Designing a nanobody against a Caulobacter DUF6916 protein

Target, a DUF6916 domain-containing protein from an unclassified Caulobacter: MTLELTADLFDGHVGQTFRVGGVDLTLVLTAVERRAMQAWEAEITSRPPFTLMFRGPADAILPEGLRTLEAEGGPAYDLYIIPTHTPSTAHQNYQAVFN

Starting nanobody, numbered sequentially rather than by an antibody scheme: QVQLVESGGGLVQAGGSLRLSCAASGRTISNYYVGWFRQAPGKERDIVAAIGDDGSKTYYADSVKGRFTISRDNAKNTVYLQMNSLKPEDTAVYYCNANPVYSPGGPGYSSWGQGTQVTVSS

A model of the two together, with the target as the first chain:
């Protein structure tokens, strides 16, 4: 059985800390942002699009790539993480985009 | 980045047929859903037809159902729009648009072609 990653899986994780596999770095899931689909898109896709927003420390930039992120107490997810432009000096923002 | 080039447009008499091609390069189209759009002078760009990444789901605007067929050939990295029973109202610039689906290799970006002119004379 293969679980499809959906926005609903992550709603309960908002505010939780995720440990990044293989590095000494943690990210906090700050939001699950859903994109409205146009009617024609909904006819030909199987999953509503969403974006996971993460925040991490400003002094350690996680490069773009596929990462294993483990919530406190599990579970773990394989997410493609992209650092985004972050004007703050207090943190670094990241996204995982599911179209 | 996926890059798209449309071809196959031209001048055709009403009742005729054309086949548009949307050739992709830079990335495989197999991880993208693709739409054909058209824009007549002074009008907004409108969806015509769309096809899912594996080809099993399609969408057609009411104005083209039964006359147009969208298809894809992932081995040739190309999406097609077969246009039959053409009407003067089909006159427009036709654009293809590719939109990524999630994959372990990372998200792509949406892309548009430059467009190809279709002119249907009465």
């Amino acid at each position: 059985m293969t679980l499809e990653l959906t926005a609903d899986l992550f709603d309960g994780h908002v505010g939780q800390t995720f440990r990044v596999g293989g590095v000494d770095l943690t990210l906090v899931l700050t939001a699950v942002e859903r994109r409205a689909m146009q009617a024609w898109e909904a006819e030909i896709t199987s999953r509503p699009p969403f974006t996971l927003m993460f925040r991490g420390p400003a002094d350690a930039i996680l490069p773009e790539g596929l990462r294993t992120l483990e919530a406190e107490g599990g579970p773990a997810y394989d997410l493609y993480i992209i650092p985004t432009h972050t004007p703050s000096t207090a943190h670094q923002n990241y996204q995982a985009v599911f179209n | 980045q996926v890059q798209l080039v449309e071809s196959g447009g031209g001048l055709v008499q009403a009742g005729g047929s054309l086949r548009l091609s949307c050739a992709a390069s830079g990335r495989t189209i197999s991880n993208y859903y693709v739409g054909w759009f058209r824009q007549a002078p002074g009008k907004e760009r409108d969806i015509v037809a769309a096809i899912g990444d594996d080809g099993s789901k399609t969408y057609y605007a009411d104005s083209v159902k039964g006359r147009f067929t969208i298809s894809r050939d992932n081995a040739k990295n190309t999406v097609y729009l077969q246009m039959n029973s053409l009407k003067p109202e089909d006159t427009a610039v036709y654009y293809c648009n590719a939109n990524p689906v999630y994959s372990p290799g990372g998200p792509g970006y949406s892309s548009w072609g430059q467009g190809t002119q279709v002119t249907v004379s009465s």

All structures here are computed, so every effect on binding is a prediction, not a measurement.

Variant 1. Predicted affinity for the target falls after changing binder lysine 57 to valine and proline 100 to glycine. In the starting design, Lys57 in CDR2 rests against target Ile44, while Pro100 in CDR3 only grazes target Asn99. The variant cannot be placed reliably on the target, so contacts do not show which replacement is responsible. The starting design remains the parent, the best design so far on which each variant is built.

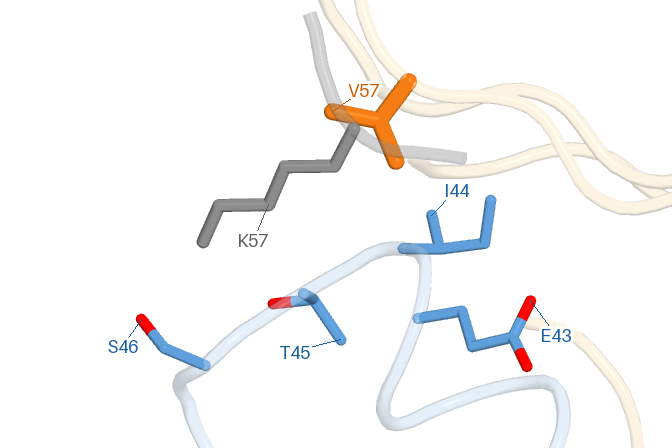
Lysine 57 (gray, the old side chain) to valine (orange, the new), with target Glu43, Ile44, Thr45 and Ser46 in blue. In every panel, a dashed line is a polar contact in that particular model; the text goes by what most predictions agree on, which may be fewer bonds.

Variant 2. With alanine 50 changed to threonine and proline 100 to aspartate, modeled binding is far weaker than in the parent. Ala50, in CDR2, lies against Trp40 on a target helix. A branched threonine might crowd that ring, but no dependable pose emerges, and the new charge in CDR3 could matter as much.

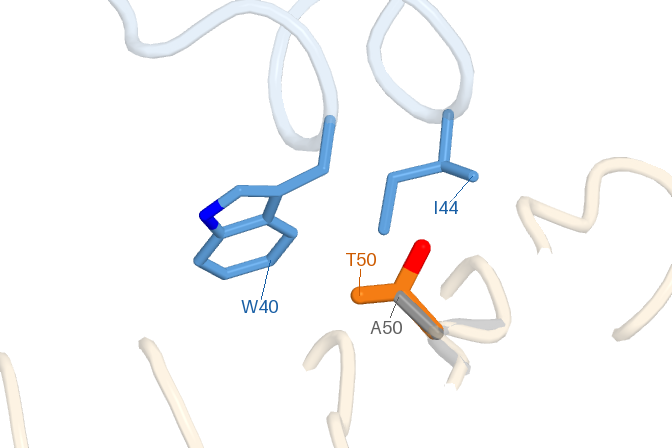
Alanine 50 to threonine, overlaid on the parent's pose beside target Trp40 and Ile44.

Variant 3. For isoleucine 51 to aspartate with asparagine 97 to aspartate, predicted binding deteriorates sharply. In the parent, Ile51 in CDR2 just brushes target Ile44, and Asn97 in CDR3 has no consistent target partner. Such sparse contacts do not explain the loss, and the variant's pose is uncertain. One possibility is that the added charges disturb the nanobody's own fold.

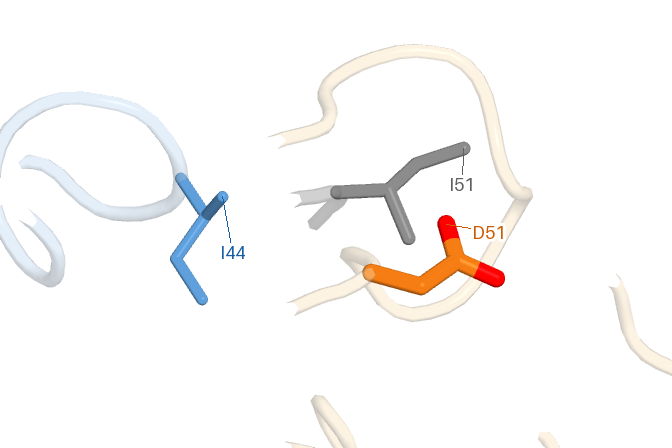
Isoleucine 51 to aspartate, with target Ile44.

Variant 4. On this prediction, changing tyrosine 33 to histidine and tyrosine 59 to lysine would make binding much weaker. Tyr33 in CDR1 touches target Trp40, Glu41, Ile44 and Thr45 and hydrogen-bonds to Glu41, while Tyr59 in CDR2 meets target Trp40 and Glu43. Losing both broad rings plausibly leaves the helix poorly covered, although there is no trustworthy pose to confirm it.

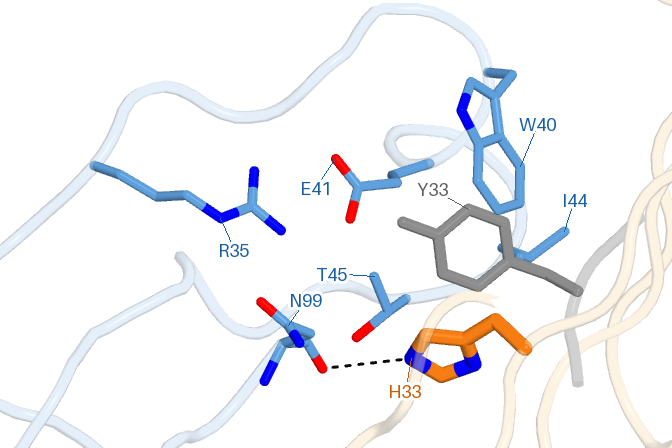
Tyrosine 33 to histidine, among target Trp40, Glu41, Ile44 and Thr45.

Variant 5. Computed affinity drops steeply after changing isoleucine 51 to proline and glycine 52 to leucine. Both original CDR2 residues merely skim target Ile44, and the variant has no well-defined placement. Proline restricts the backbone and leucine needs room that glycine does not, so the pair may distort CDR2.

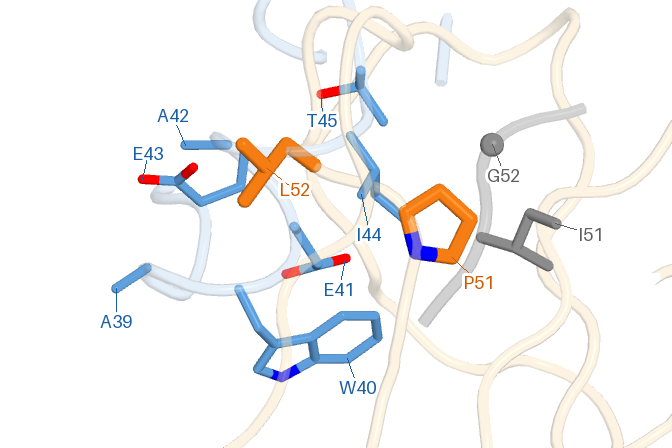
Isoleucine 51 to proline and glycine 52 to leucine, overlaid on the parent's pose beside target Ala39 through Thr45.

Variant 6. With lysine 57 changed to tyrosine and asparagine 97 to glutamine, the predicted hold on the target is weaker than the parent's. Of the original pair, only Lys57 makes steady contact, with target Ile44. A rigid ring may fit there less well than a flexible chain, but the pose is unreliable and neither replacement is tested alone.

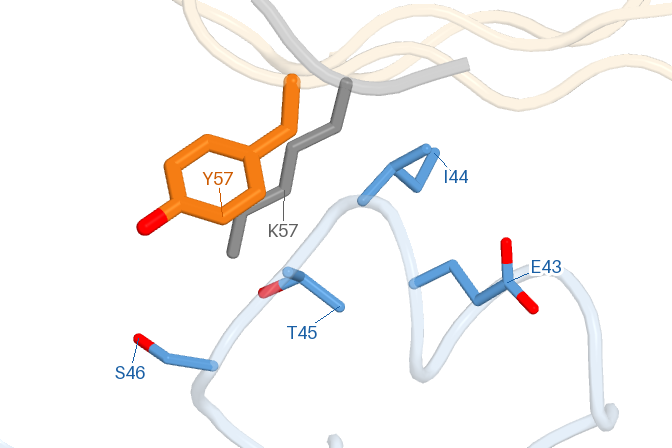
Lysine 57 to tyrosine, beside target Glu43 through Ser46.

Variant 7. For proline 100 to glycine with serine 103 to asparagine, both in CDR3, predicted binding improves. The pose shifts, and Gly100 grazes target Val97 where proline grazed target Asn99. Ser103 had no steady partner, whereas Asn103 hydrogen-bonds through its backbone to target Gln95. Binder Arg27 now meets target Tyr80, and binder Tyr32 and the Tyr33 backbone engage target Asn99. In exchange, binder Tyr102 leaves target Phe98, and binder Pro107 leaves target Tyr80 and Ile82. Glycine may free the loop to settle differently, but it also appears in variant 1, so the credit stays with the pair. This becomes the parent.

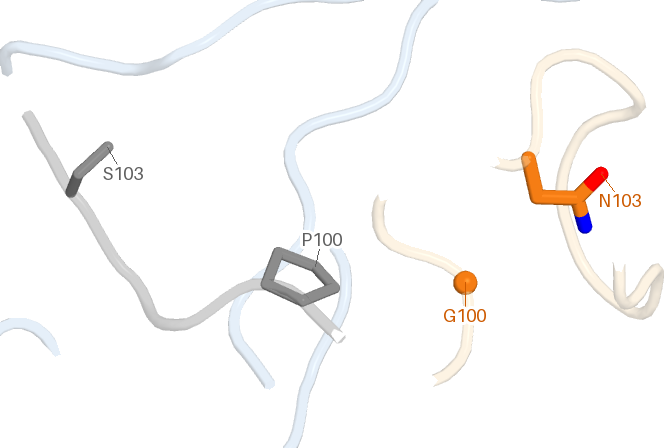
Proline 100 to glycine and serine 103 to asparagine, with the earlier binder overlaid on the variant's pose.

Variant 8. On this prediction, changing binder asparagine 99 to threonine and glycine 105 to serine would make binding stronger. In CDR3, position 99 trades a hydrogen bond to target Glu41 for packing against the target's own Asn99, and position 105 gains a light touch on target Tyr80. The pose shifts again. The backbones of binder Gly100 and Val101 hydrogen-bond to target Asn99 and Arg47 respectively, and binder Asn103 bonds to the backbone of target Tyr80. These gains appear to outweigh losing the recent Arg27 and Tyr32 contacts and a bond from binder Tyr33 to target Arg35. Both replacements are carried forward.

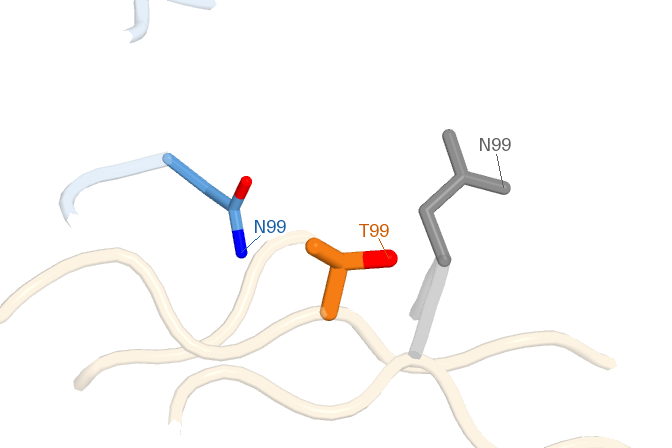
Binder asparagine 99 to threonine near target Asn99, with the earlier binder overlaid on the variant's pose.

Variant 9. Expected affinity is reduced after changing lysine 57 to arginine. Arginine keeps the positive charge and the contact with target Ile44, and also reaches target Thr45 and Ser46. The contacts do not account for the decline: touching more residues need not mean a better fit. Lysine stays.

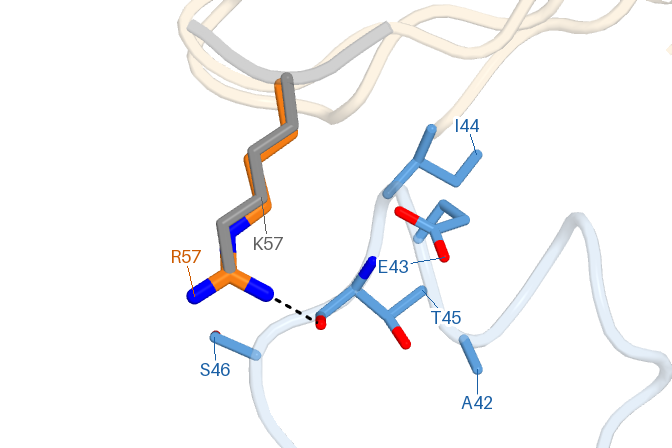
Lysine 57 to arginine, beside target Ile44, Thr45 and Ser46.

Variant 10. With tyrosine 102 changed to glycine, modeled binding is stronger than in the parent. This CDR3 tyrosine no longer has a steady partner, and glycine only brushes target Arg47 and Val97. The gains lie next door. Binder Val101 exchanges packing against target Asn99 for a hydrogen bond between their backbones, while the backbone of binder Asn103 bonds to target Arg47 and to the backbone of target Val97. Glycine's small size and flexibility probably let the loop lie along the target strand. This is the new parent.

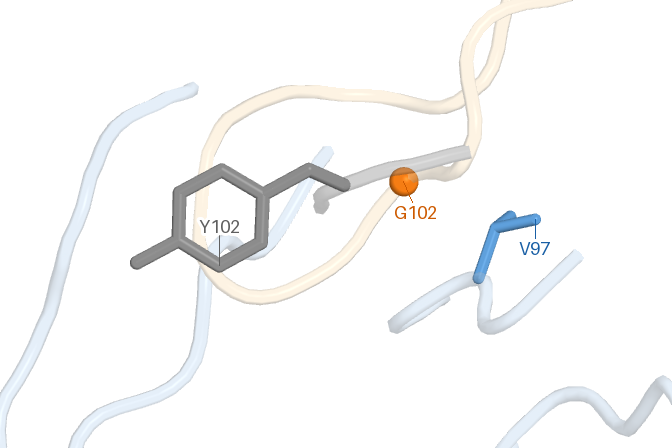
Tyrosine 102 to glycine near target Val97, with the earlier binder overlaid on the variant's pose.

Variant 11. For threonine 99 to aspartate with glycine 106 to tyrosine, both in CDR3, predicted binding deteriorates greatly. Asp99 forms a salt bridge with target Arg35 and presses on target Asn99, which the parent's threonine only skims. Tyr106 loses glycine's faint contact with target Tyr80. The pose shifts, restoring CDR1 contacts but breaking the backbone bonds from binder Gly100 and Val101 to target Asn99 and Arg47. The salt bridge apparently cannot make up for them, and the parent stands.

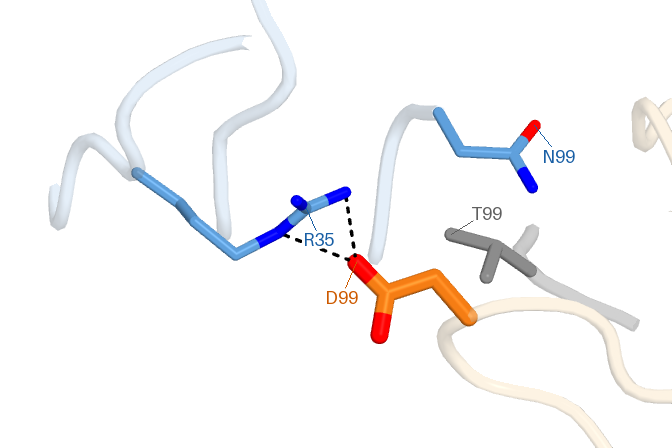
Threonine 99 to aspartate near target Arg35 and Asn99, with the earlier binder overlaid on the variant's pose.

Variant 12. On this prediction, changing alanine 50 to serine would make binding essentially no different. Serine keeps the contacts with target Trp40 and Ile44 and adds a hydrogen bond to the Trp40 backbone. Binder Tyr33 also gains a bond to target Arg35, and binder Tyr59 reaches target Ala39. The cost of removing a hydroxyl from water may offset these gains. Alanine is retained.

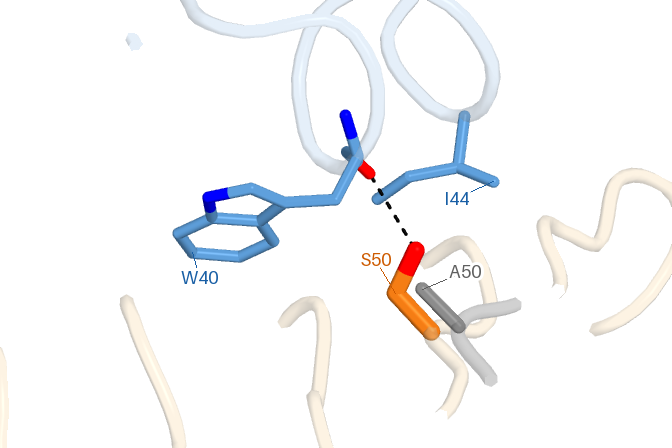
Alanine 50 to serine, beside target Trp40 and Ile44.

Variant 13. Computed affinity is about unchanged after changing tyrosine 59 to methionine and valine 101 to threonine. Methionine still covers target Trp40 and Glu43 and adds Ile44, suggesting that a ring is not essential here. Thr101 preserves the bonds to target Arg47 and Asn99, as befits a residue that works through its backbone. Neither replacement is kept.

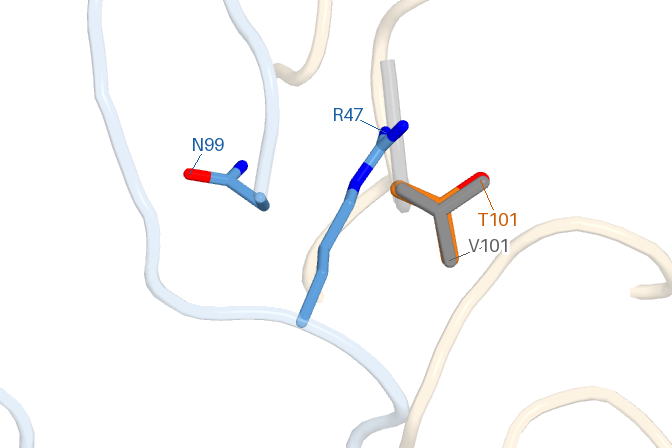
Valine 101 to threonine, beside target Arg47 and Asn99.

Variant 14. With glycine 52 changed to phenylalanine and asparagine 103 to tyrosine, the predicted hold on the target is far weaker than the parent's. Phe52 lies against target Ile44 and Thr45, where glycine hardly reached Ile44. Tyr103, however, touches only target Thr2, giving up asparagine's hydrogen bonds to target Arg47, Tyr80 and Val97 and its packing against Tyr80 and Phe98. Binder Tyr33 also loses packing against target Glu41, and binder Gly108 its bond to target Asn99. Tyrosine seems too large for the site, though Phe52 may share the blame. Both are discarded.

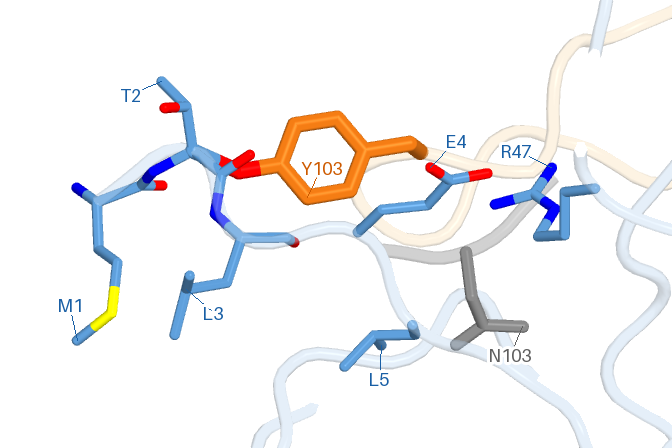
Asparagine 103 to tyrosine, with target Met1 through Leu5 and Arg47, and the earlier binder overlaid on the variant's pose.

Variant 15. For valine 101 to leucine with asparagine 103 to serine, predicted binding stays about level with the parent's. Both positions lose their bonds to target Arg47, the side-chain bond to target Val97 disappears, and binder Tyr109 leaves target Ile82. Yet backbone pairing with target Val97 and Asn99 survives, and Ser103 still bonds to the target Tyr80 backbone while nestling against Tyr80 and Phe98. These may be the interactions that matter most. The parent is kept.

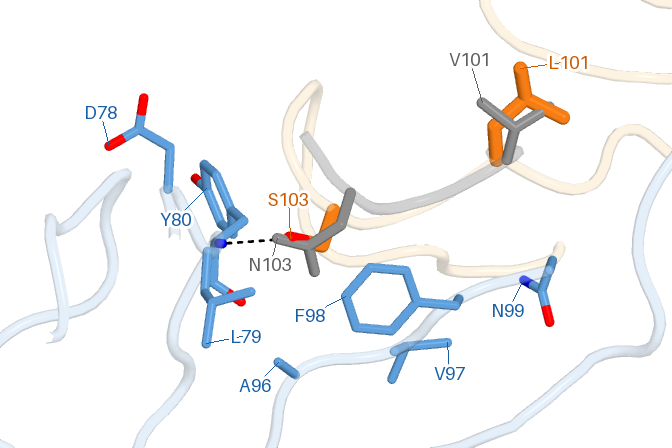
Valine 101 to leucine and asparagine 103 to serine, beside target Tyr80, Val97, Phe98 and Asn99.

Variant 16. On this prediction, changing tyrosine 33 to aspartate would make binding much weaker. Aspartate touches only target Ile44, losing the packing against Trp40, Glu41 and Thr45 and the hydrogen bond to Glu41. Binder Tyr109 also parts from target Ile82. A short acid probably cannot span the helix and may be repelled by target Glu41. Tyrosine stays.

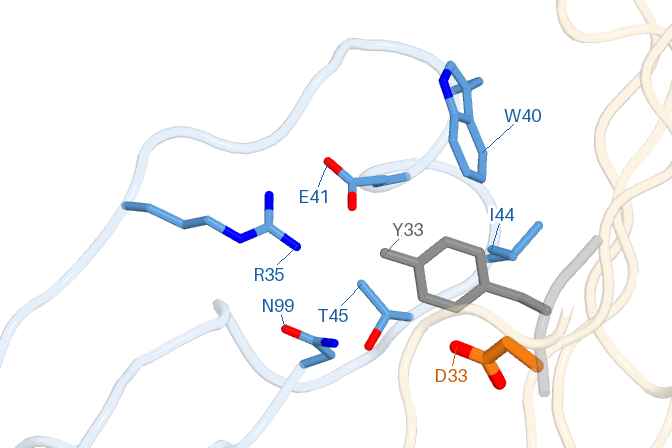
Tyrosine 33 to aspartate, among target Trp40, Glu41, Ile44 and Thr45.

The best design overall is variant 10, with a confidently modeled interface and predicted binding far better than at the start. Its replacements all lie in CDR3: asparagine 99 to threonine, proline 100 to glycine, tyrosine 102 to glycine, serine 103 to asparagine and glycine 105 to serine.

Final nanobody: QVQLVESGGGLVQAGGSLRLSCAASGRTISNYYVGWFRQAPGKERDIVAAIGDDGSKTYYADSVKGRFTISRDNAKNTVYLQMNSLKPEDTAVYYCNATGVGNPSGPGYSSWGQGTQVTVSS

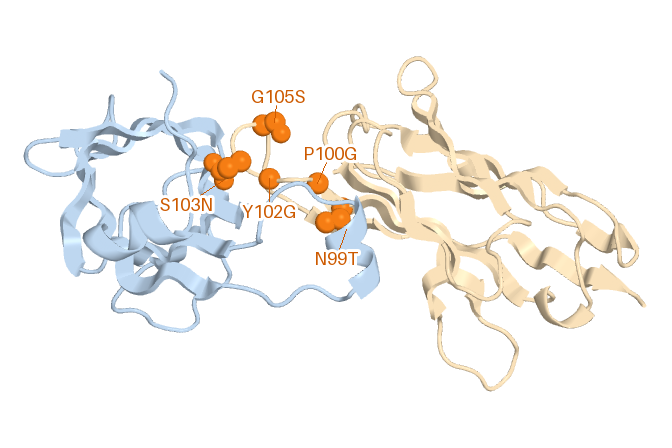
The final complex, with the target pale blue, the binder pale orange and side chains that differ from the start as orange spheres.

The predictions favor a binder that covers two patches. At the target helix, Trp40 is surrounded by binder Tyr33, Ala50, Tyr59 and the framework residues Phe37 and Ile47, while binder Lys57 lies against target Ile44 and bonds to the Thr45 backbone. Of the residues tried, tyrosine does best at 33 and lysine at 57. Position 50 suits a small side chain, and 59 appears to accept methionine as well as tyrosine.

At the target strands and nearby loops, the predictions favor a CDR3 that offers its backbone, with binder Gly100, Val101, Asn103 and Gly108 together bonding to target Arg47, Val97 and Asn99. Glycine is preferred at 102, a compact polar residue suits 103, and 101 seems tolerant. Binder Pro107 and Tyr109 cover target Tyr80 and Ile82, and Tyr109 also bonds to target Glu64. The predictions argue against aspartate at 33 and arginine at 57. Less certainly, since these come in pairs, they disfavor bulk at 52, 103 or 106, proline at 51, and acids at 51, 97, 99 or 100.